The target was a transposase IS66 central domain-containing protein from Paenibacillus, possibly a single domain of it.

Target sequence: MPPSQDKTGTVAEQGLQFCNQLFAIERELKDESPKKRFTIREERSRPVLDAYLEWLRHQRSRTLPRSKLGKAITYSLNQ

Starting nanobody, numbered sequentially rather than by an antibody scheme: QVQLAESGGGLVQPGGSLRLSCSASGGIFPIRAMGWYRQAPGKQRELVASIWDVSKPFTNYADSVKGRFTISRDNVEKRVYLEMNNLKPEDTAVYYCNAFDGTAFYWGQGTQVTVSS

Folding the sequences together gives this model.
């Protein structure tokens, strides 16, 4: 059984939290040099993105593949 | 499942300080990230600060709190702190602890912070 939605919210809200974290990192980079932006992305954004991809794989295994959500998950993983 | 408990909220005058605490329990996976969101009446919940326990650990802050707020984590006790200094009326909100255990983000119940003279 999935966890209570009161504790974690919906699947879409979970995906949004990964996006919020990635966006927060990008906002800190807007005035940085290209070299420093690359370094910070590898150190900070890459681990968050890896966690997001792992989470997406878990959602795909638990979501009907032909549903609208399942298609969105599959598209995200192919990128 | 992960359960989060916040404490440390309250009423403080402008310019004052508060320290929020949040503990995580009940999960079976290591907590990979913790953080704080806040929601003021009539506004969307916004990310305030986060701390990620990855190979090169890092923190993030909302622009509105940089230099005034500090997030830190007790690695032994699965606990996160938000030290809030030079508080302003616009910091008034319910503050929510947030944690990521590798499979999902979890929320606490929230603690009220009120900055008013």
């Amino acid at each position: 059984m999935p966890p209570s939605q009161d504790k974690t919210g919906t699947v879409a809200e979970q995906g949004l939290q990964f996006c919020n974290q990635l966006f927060a990192i990008e906002r800190e980079l807007k005035d940085e040099s290209p070299k420093k932006r690359f370094t910070i992305r590898e150190e900070r954004s890459r681990p968050v993105l890896d966690a997001y991809l792992e989470w997406l794989r878990h959602q795909r295994s638990r979501t009907l593949p032909r549903s609208k959500l399942g298609k969105a998950i599959t598209y995200s993983l192919n990128q | 499942q992960v359960q989060l408990a916040e404490s440390g909220g309250g009423l403080v005058q402008p310019g004052g300080s508060l320290r929020l605490s949040c503990s995580a329990s009940g999960g079976i996976f290591p907590i990979r990230a913790m953080g704080w969101y806040r929601q003021a009446p009539g506004k969307q919940r916004e990310l305030v600060a986060s701390i990620w326990d990855v190979s090169k650990p890092f923190t993030n802050y909302a622009d509105s709190v940089k230099g005034r707020f500090t997030i830190s984590r007790d690695n032994v006790e699965k606990r996160v702190y938000l030290e809030m200094n030079n508080l302003k009326p616009e910091d008034t909100a319910v503050y929510y602890c947030n944690a990521f255990d590798g499979t999902a983000f979890y929320w606490g119940q929230g603690t009220q912070v009120t900055v008013s003279s």

All structures and changes in binding described here were computed, and none was measured.

The first variant carried Phe105Gln, in CDR3, which was predicted to be severely harmful. In the starting design, Phe105 had packed against the target's Gln17 and Phe18 while its backbone hydrogen-bonded to Gln14. With glutamine there, the complex could not be modelled reliably. A flexible, polar side chain was presumably a poor substitute for a ring lying against another aromatic residue.

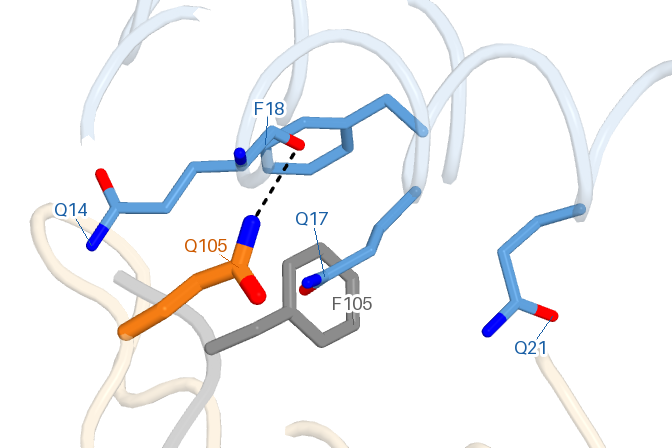
Phe105Gln near the target's Gln14, Gln17, Phe18 and Gln21, with the old side chain in gray, the new one in orange and target residues in blue. Dashes in these pictures mark polar contacts in a single prediction; some don't hold up in repeat predictions, and the text doesn't count them.

Computed binding went down with Thr59Ile, in CDR2. The threonine had only grazed the target's Glu28 and Arg44, yet the isoleucine variant had no dependable bound arrangement. Such faint contacts did not explain the loss, and the starting sequence remained the working design.

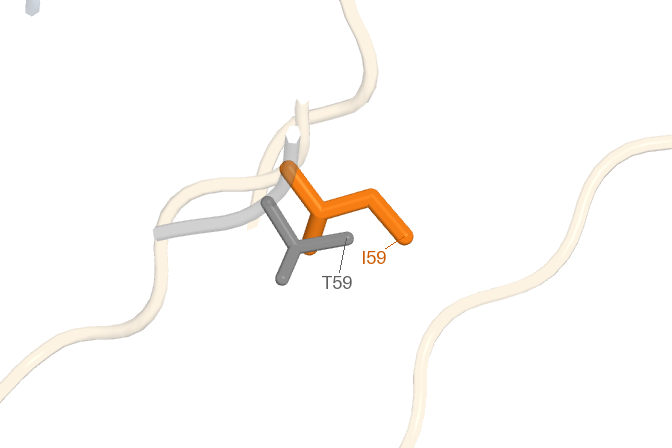
Thr59Ile, with no target residue close enough to be drawn.

Gly102Lys, in CDR3, was predicted to be beneficial. Glycine had made no lasting contact, whereas lysine packed against the target's Glu54 and formed a salt bridge with it. Other packing appeared too: the binder's Trp52 met Ala51, Phe100 met Trp55, and Thr103 met His58. The long, positively charged side chain suited an acidic residue on the helix and may have helped to seat the loop. This variant became the working design.

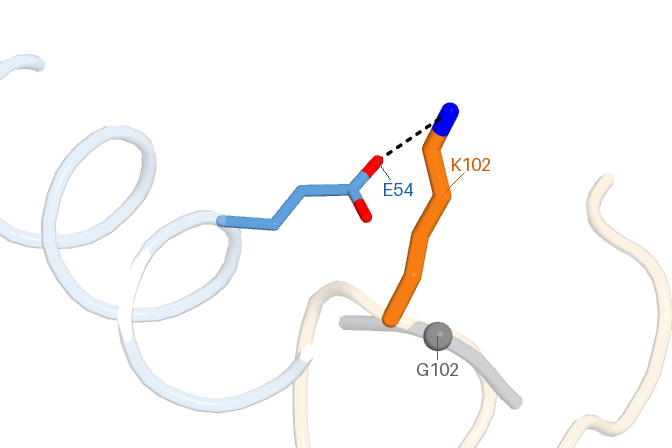
Gly102Lys beside the target's Glu54.

In CDR1, Ile28Thr was predicted to be neutral. Neither residue engaged the target consistently, which probably explained why exchanging a hydrophobic side chain for a smaller polar one mattered so little. The mutation was not carried forward.

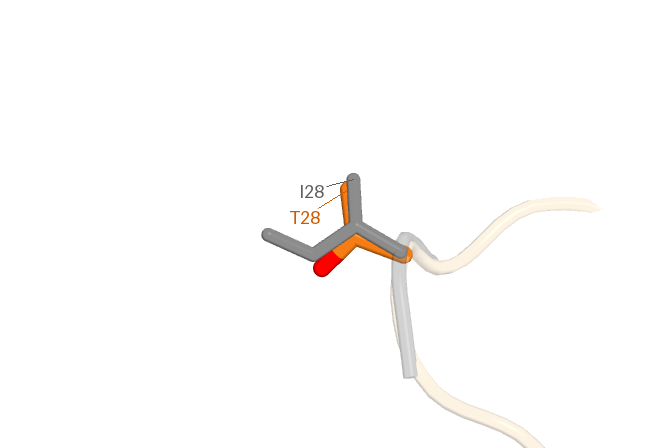
Ile28Thr, with no target residue near enough to be shown.

Phe105Tyr left computed binding essentially unchanged. Tyrosine preserved both the packing on the target's Gln17 and Phe18 and the backbone hydrogen bond to Gln14. Elsewhere, the binder's Asn60 gained a hydrogen bond to the target's Glu28, while Leu47 stopped packing on Gln21. The six-membered ring appeared to be the useful feature, with the hydroxyl merely tolerated, and the working design kept phenylalanine.

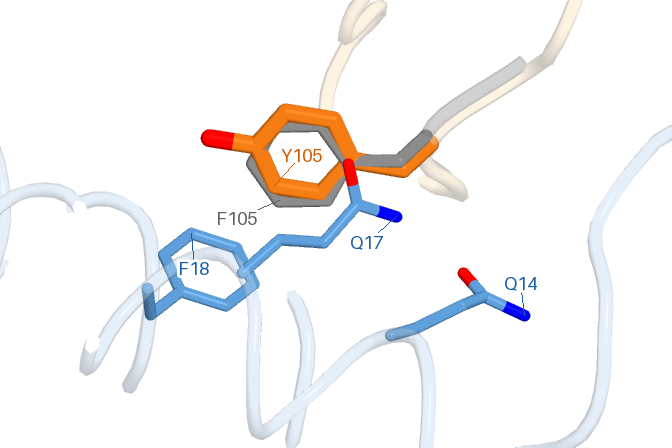
Phe105Tyr with the target's Gln14, Gln17 and Phe18.

Phe105Gln, now made in the presence of Lys102, was predicted to be deleterious. Glutamine packed on the target's Gln14 and hydrogen-bonded to its backbone, but the ring's contacts with Gln17 and Phe18 were gone. The binder's Tyr37 and Asn60 acquired hydrogen bonds to Gln21, while Asn60 lost its packing on Ala24, Tyr61 its backbone hydrogen bond to Glu28, and Asn98 its hydrogen bond to Gln17. The new polar contacts apparently could not make up for these losses, and the variant was dropped.

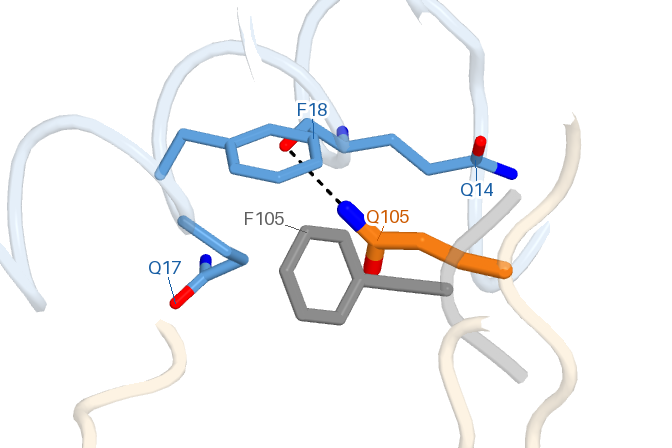
Phe105Gln in the Lys102 design, near the target's Gln14, Gln17 and Phe18.

Computed binding fell sharply with Phe100Lys, also in CDR3. Phe100 had rested on a hydrophobic patch formed by the target's Phe18, Ala51 and Trp55, and no reliable complex was obtained with lysine. Burying a charge on this nonpolar surface would probably have been costly, so the working design stayed as it was.

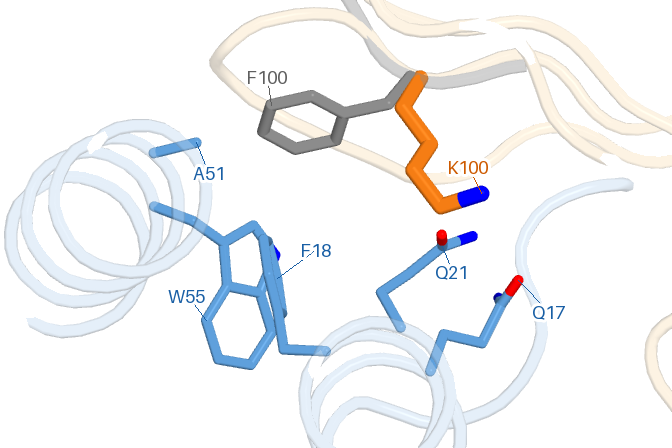
Phe100Lys laid onto the earlier design's pose, with the target's Gln17, Phe18, Gln21, Ala51 and Trp55.

Phe100Asn was predicted to be harmful, though less so than lysine. Asparagine only brushed the target's Phe18 and reached neither Ala51 nor Trp55. The target's Gln17 also changed hydrogen-bonding partner, from the binder's Asn98 to Tyr37. A short polar side chain seemed unable to cover the hydrophobic patch, and phenylalanine was retained.

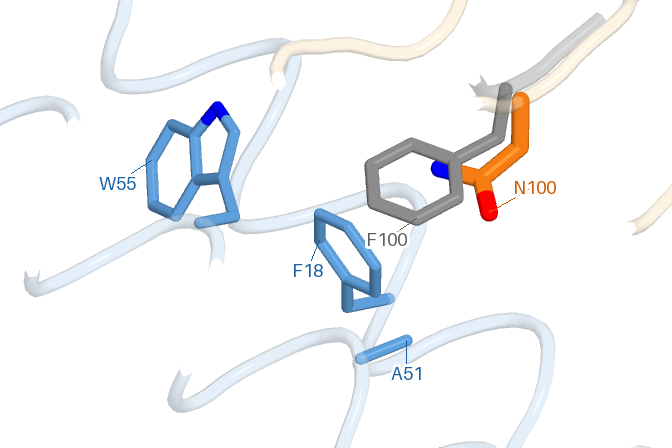
Phe100Asn with the target's Phe18, Ala51 and Trp55.

The CDR2 mutation Phe58Leu was predicted to be strongly deleterious. Phe58 had packed on the target's Ile25 and Arg44, and the model could not settle on a placement for the leucine variant, which was discarded. Because leucine is also hydrophobic, the result suggested that the ring's size or flatness mattered. An aromatic face can lie against both an aliphatic side chain and an arginine.

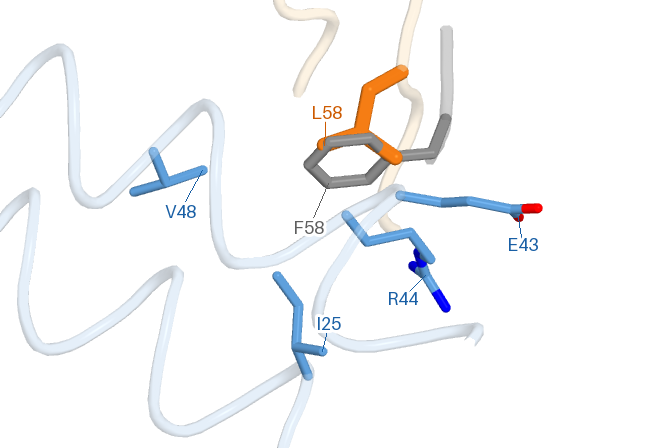
Phe58Leu with the target's Ile25, Glu43, Arg44 and Val48.

Phe105Lys caused a large drop in computed binding and was not kept. Where phenylalanine had packed on the target's Gln17 and Phe18, lysine yielded no trustworthy complex. Its methylene chain probably could not reproduce the broad contact of a ring, and its charge would have been poorly suited to Phe18.

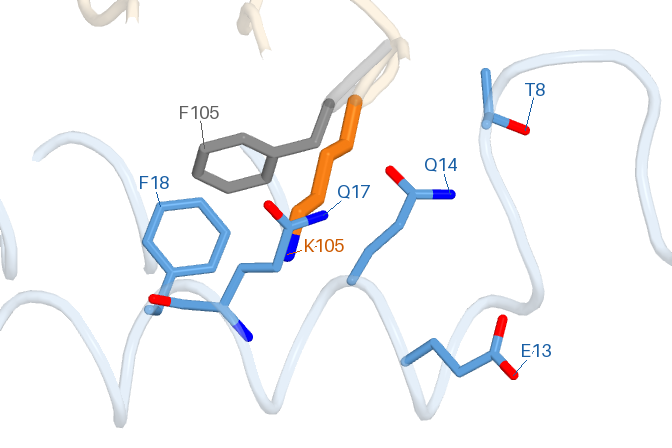
Phe105Lys superimposed on the earlier design's pose, with the target's Thr8, Glu13, Gln14, Gln17 and Phe18.

Phe58Glu was predicted to be very harmful. The ring that had covered the target's Ile25 and Arg44 was removed, and the bound arrangement became uncertain. Although glutamate could in principle pair with arginine, this result and that for leucine together pointed to a need for aromatic packing. The working design was unchanged.

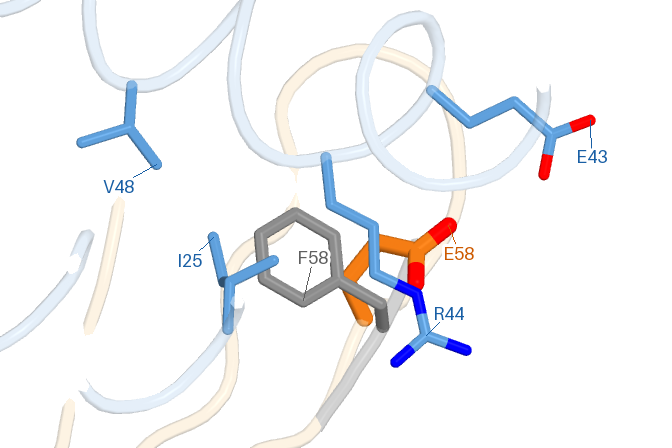
Phe58Glu laid onto the earlier design's pose, with the target's Ile25, Glu43, Arg44 and Val48.

With Ser50Glu, in CDR2, computed binding went down steeply. Serine had hydrogen-bonded to the target's Gln21, which the binder's Trp52 also contacted, but the glutamate variant could not be positioned with confidence. The longer, charged side chain may have been too bulky or too hard to bury there, and serine was kept.

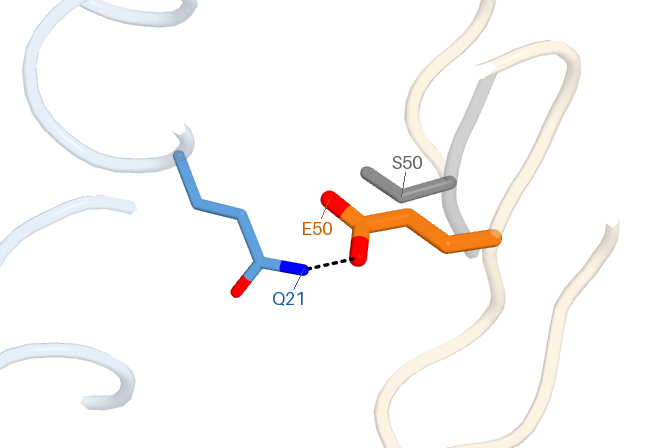
Ser50Glu beside the target's Gln21.

Computed binding went up with Ala33Tyr, in CDR1. Alanine had had no persistent partner, whereas tyrosine both packed on the target's Gln21 and hydrogen-bonded to it. The binder's Asn60 also gained a hydrogen bond to the backbone of Ala24 and Phe105 began to pack on Gln14, although Tyr61 lost its backbone hydrogen bond to Glu28. Tyrosine probably helped by spanning a gap with a side chain that offered both a packing surface and a polar tip. It joined Lys102 in the working design.

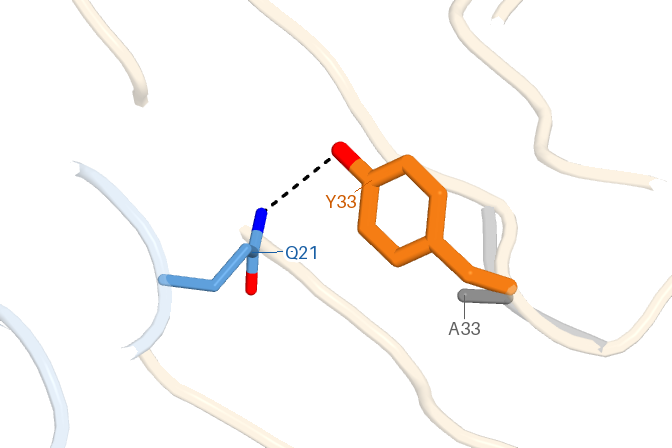
Ala33Tyr beside the target's Gln21.

In this background, Phe105Gln was predicted to be highly deleterious. Glutamine again packed only on the target's Gln14 and hydrogen-bonded to its backbone, abandoning Gln17 and Phe18. The binder's Tyr37 and Leu47 also lost their contacts with Asn20, and Asn60 its hydrogen bond to the backbone of Ala24. Tyr33 evidently did not make the ring at position 105 dispensable, and the variant was set aside.

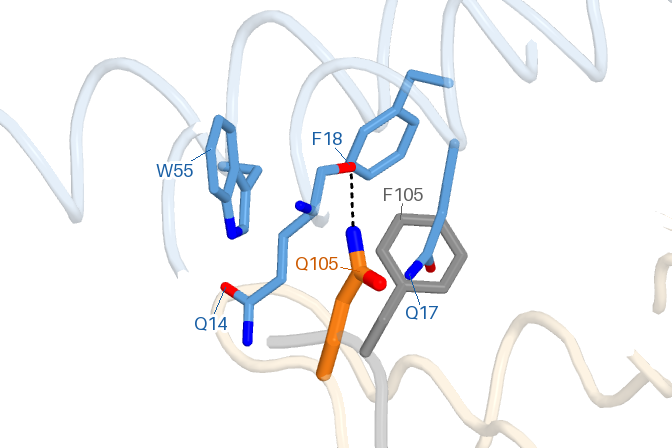
Phe105Gln in the Tyr33 design, with the target's Gln14, Gln17, Phe18 and Trp55.

Phe105His lowered computed binding greatly and was also rejected. Phenylalanine had packed on the target's Gln14, Gln17 and Phe18, while histidine gave no credible model of the complex. Given that tyrosine had been tolerated, aromaticity alone seemed insufficient, with the smaller, more polar imidazole unable to replace a six-membered ring.

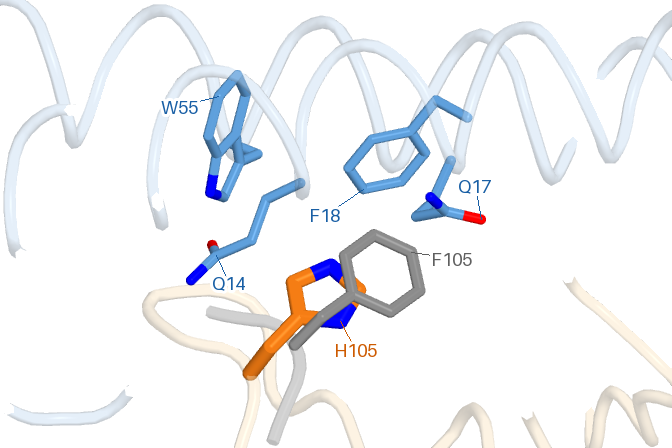
Phe105His with the target's Gln14, Gln17, Phe18 and Trp55.

Phe100Leu was predicted to be harmless, but offered no gain and was not adopted. Leucine still packed on the target's Phe18, though no longer on Ala51 or Trp55. The binder's Lys102 lost its packing and salt bridge with Glu54, Thr103 lost a backbone hydrogen bond to Gln59, and Asp63 came close to the like-charged Glu28 of the target. These changes did not explain why the prediction held steady, but the contrast with lysine and asparagine suggested that hydrophobic contact with Phe18 was the main requirement.

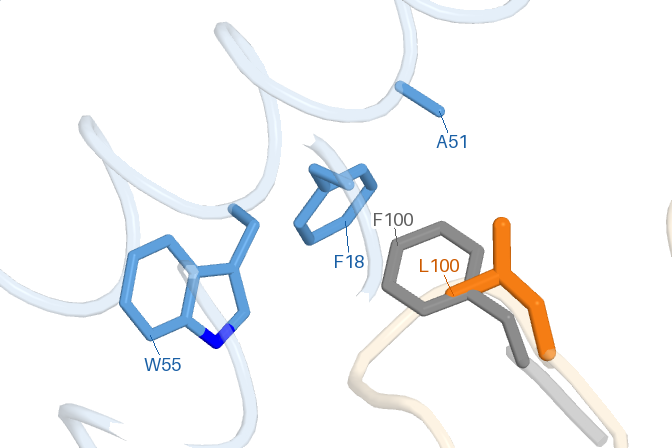
Phe100Leu with the target's Phe18, Ala51 and Trp55.

The best design overall was Ala33Tyr/Gly102Lys. Its predicted binding was far better than that of the starting nanobody, although the modelled interface carried only moderate confidence.

Final sequence: QVQLAESGGGLVQPGGSLRLSCSASGGIFPIRYMGWYRQAPGKQRELVASIWDVSKPFTNYADSVKGRFTISRDNVEKRVYLEMNNLKPEDTAVYYCNAFDKTAFYWGQGTQVTVSS

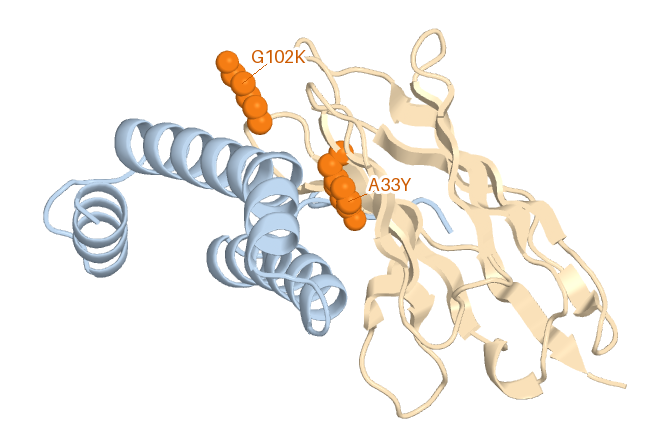
The whole final complex, with the target in pale blue, the binder in pale orange and the side chains of Tyr33 and Lys102 as orange spheres.

Taken together, the predictions favored a binder that covered the target's helices with nonpolar side chains at three positions. These were phenylalanine or tyrosine at 105 against Gln17 and Phe18, phenylalanine or leucine at 100 against Phe18, and phenylalanine at 58 against Ile25 and Arg44. They also favored tyrosine at binder position 33, alongside Ser50 and Trp52, to hydrogen-bond with the target's Gln21, and lysine at 102 to pair with its Glu54. The substitutions they argued against were glutamine, lysine or histidine at 105, lysine or asparagine at 100, leucine or glutamate at 58, glutamate at 50 and isoleucine at 59.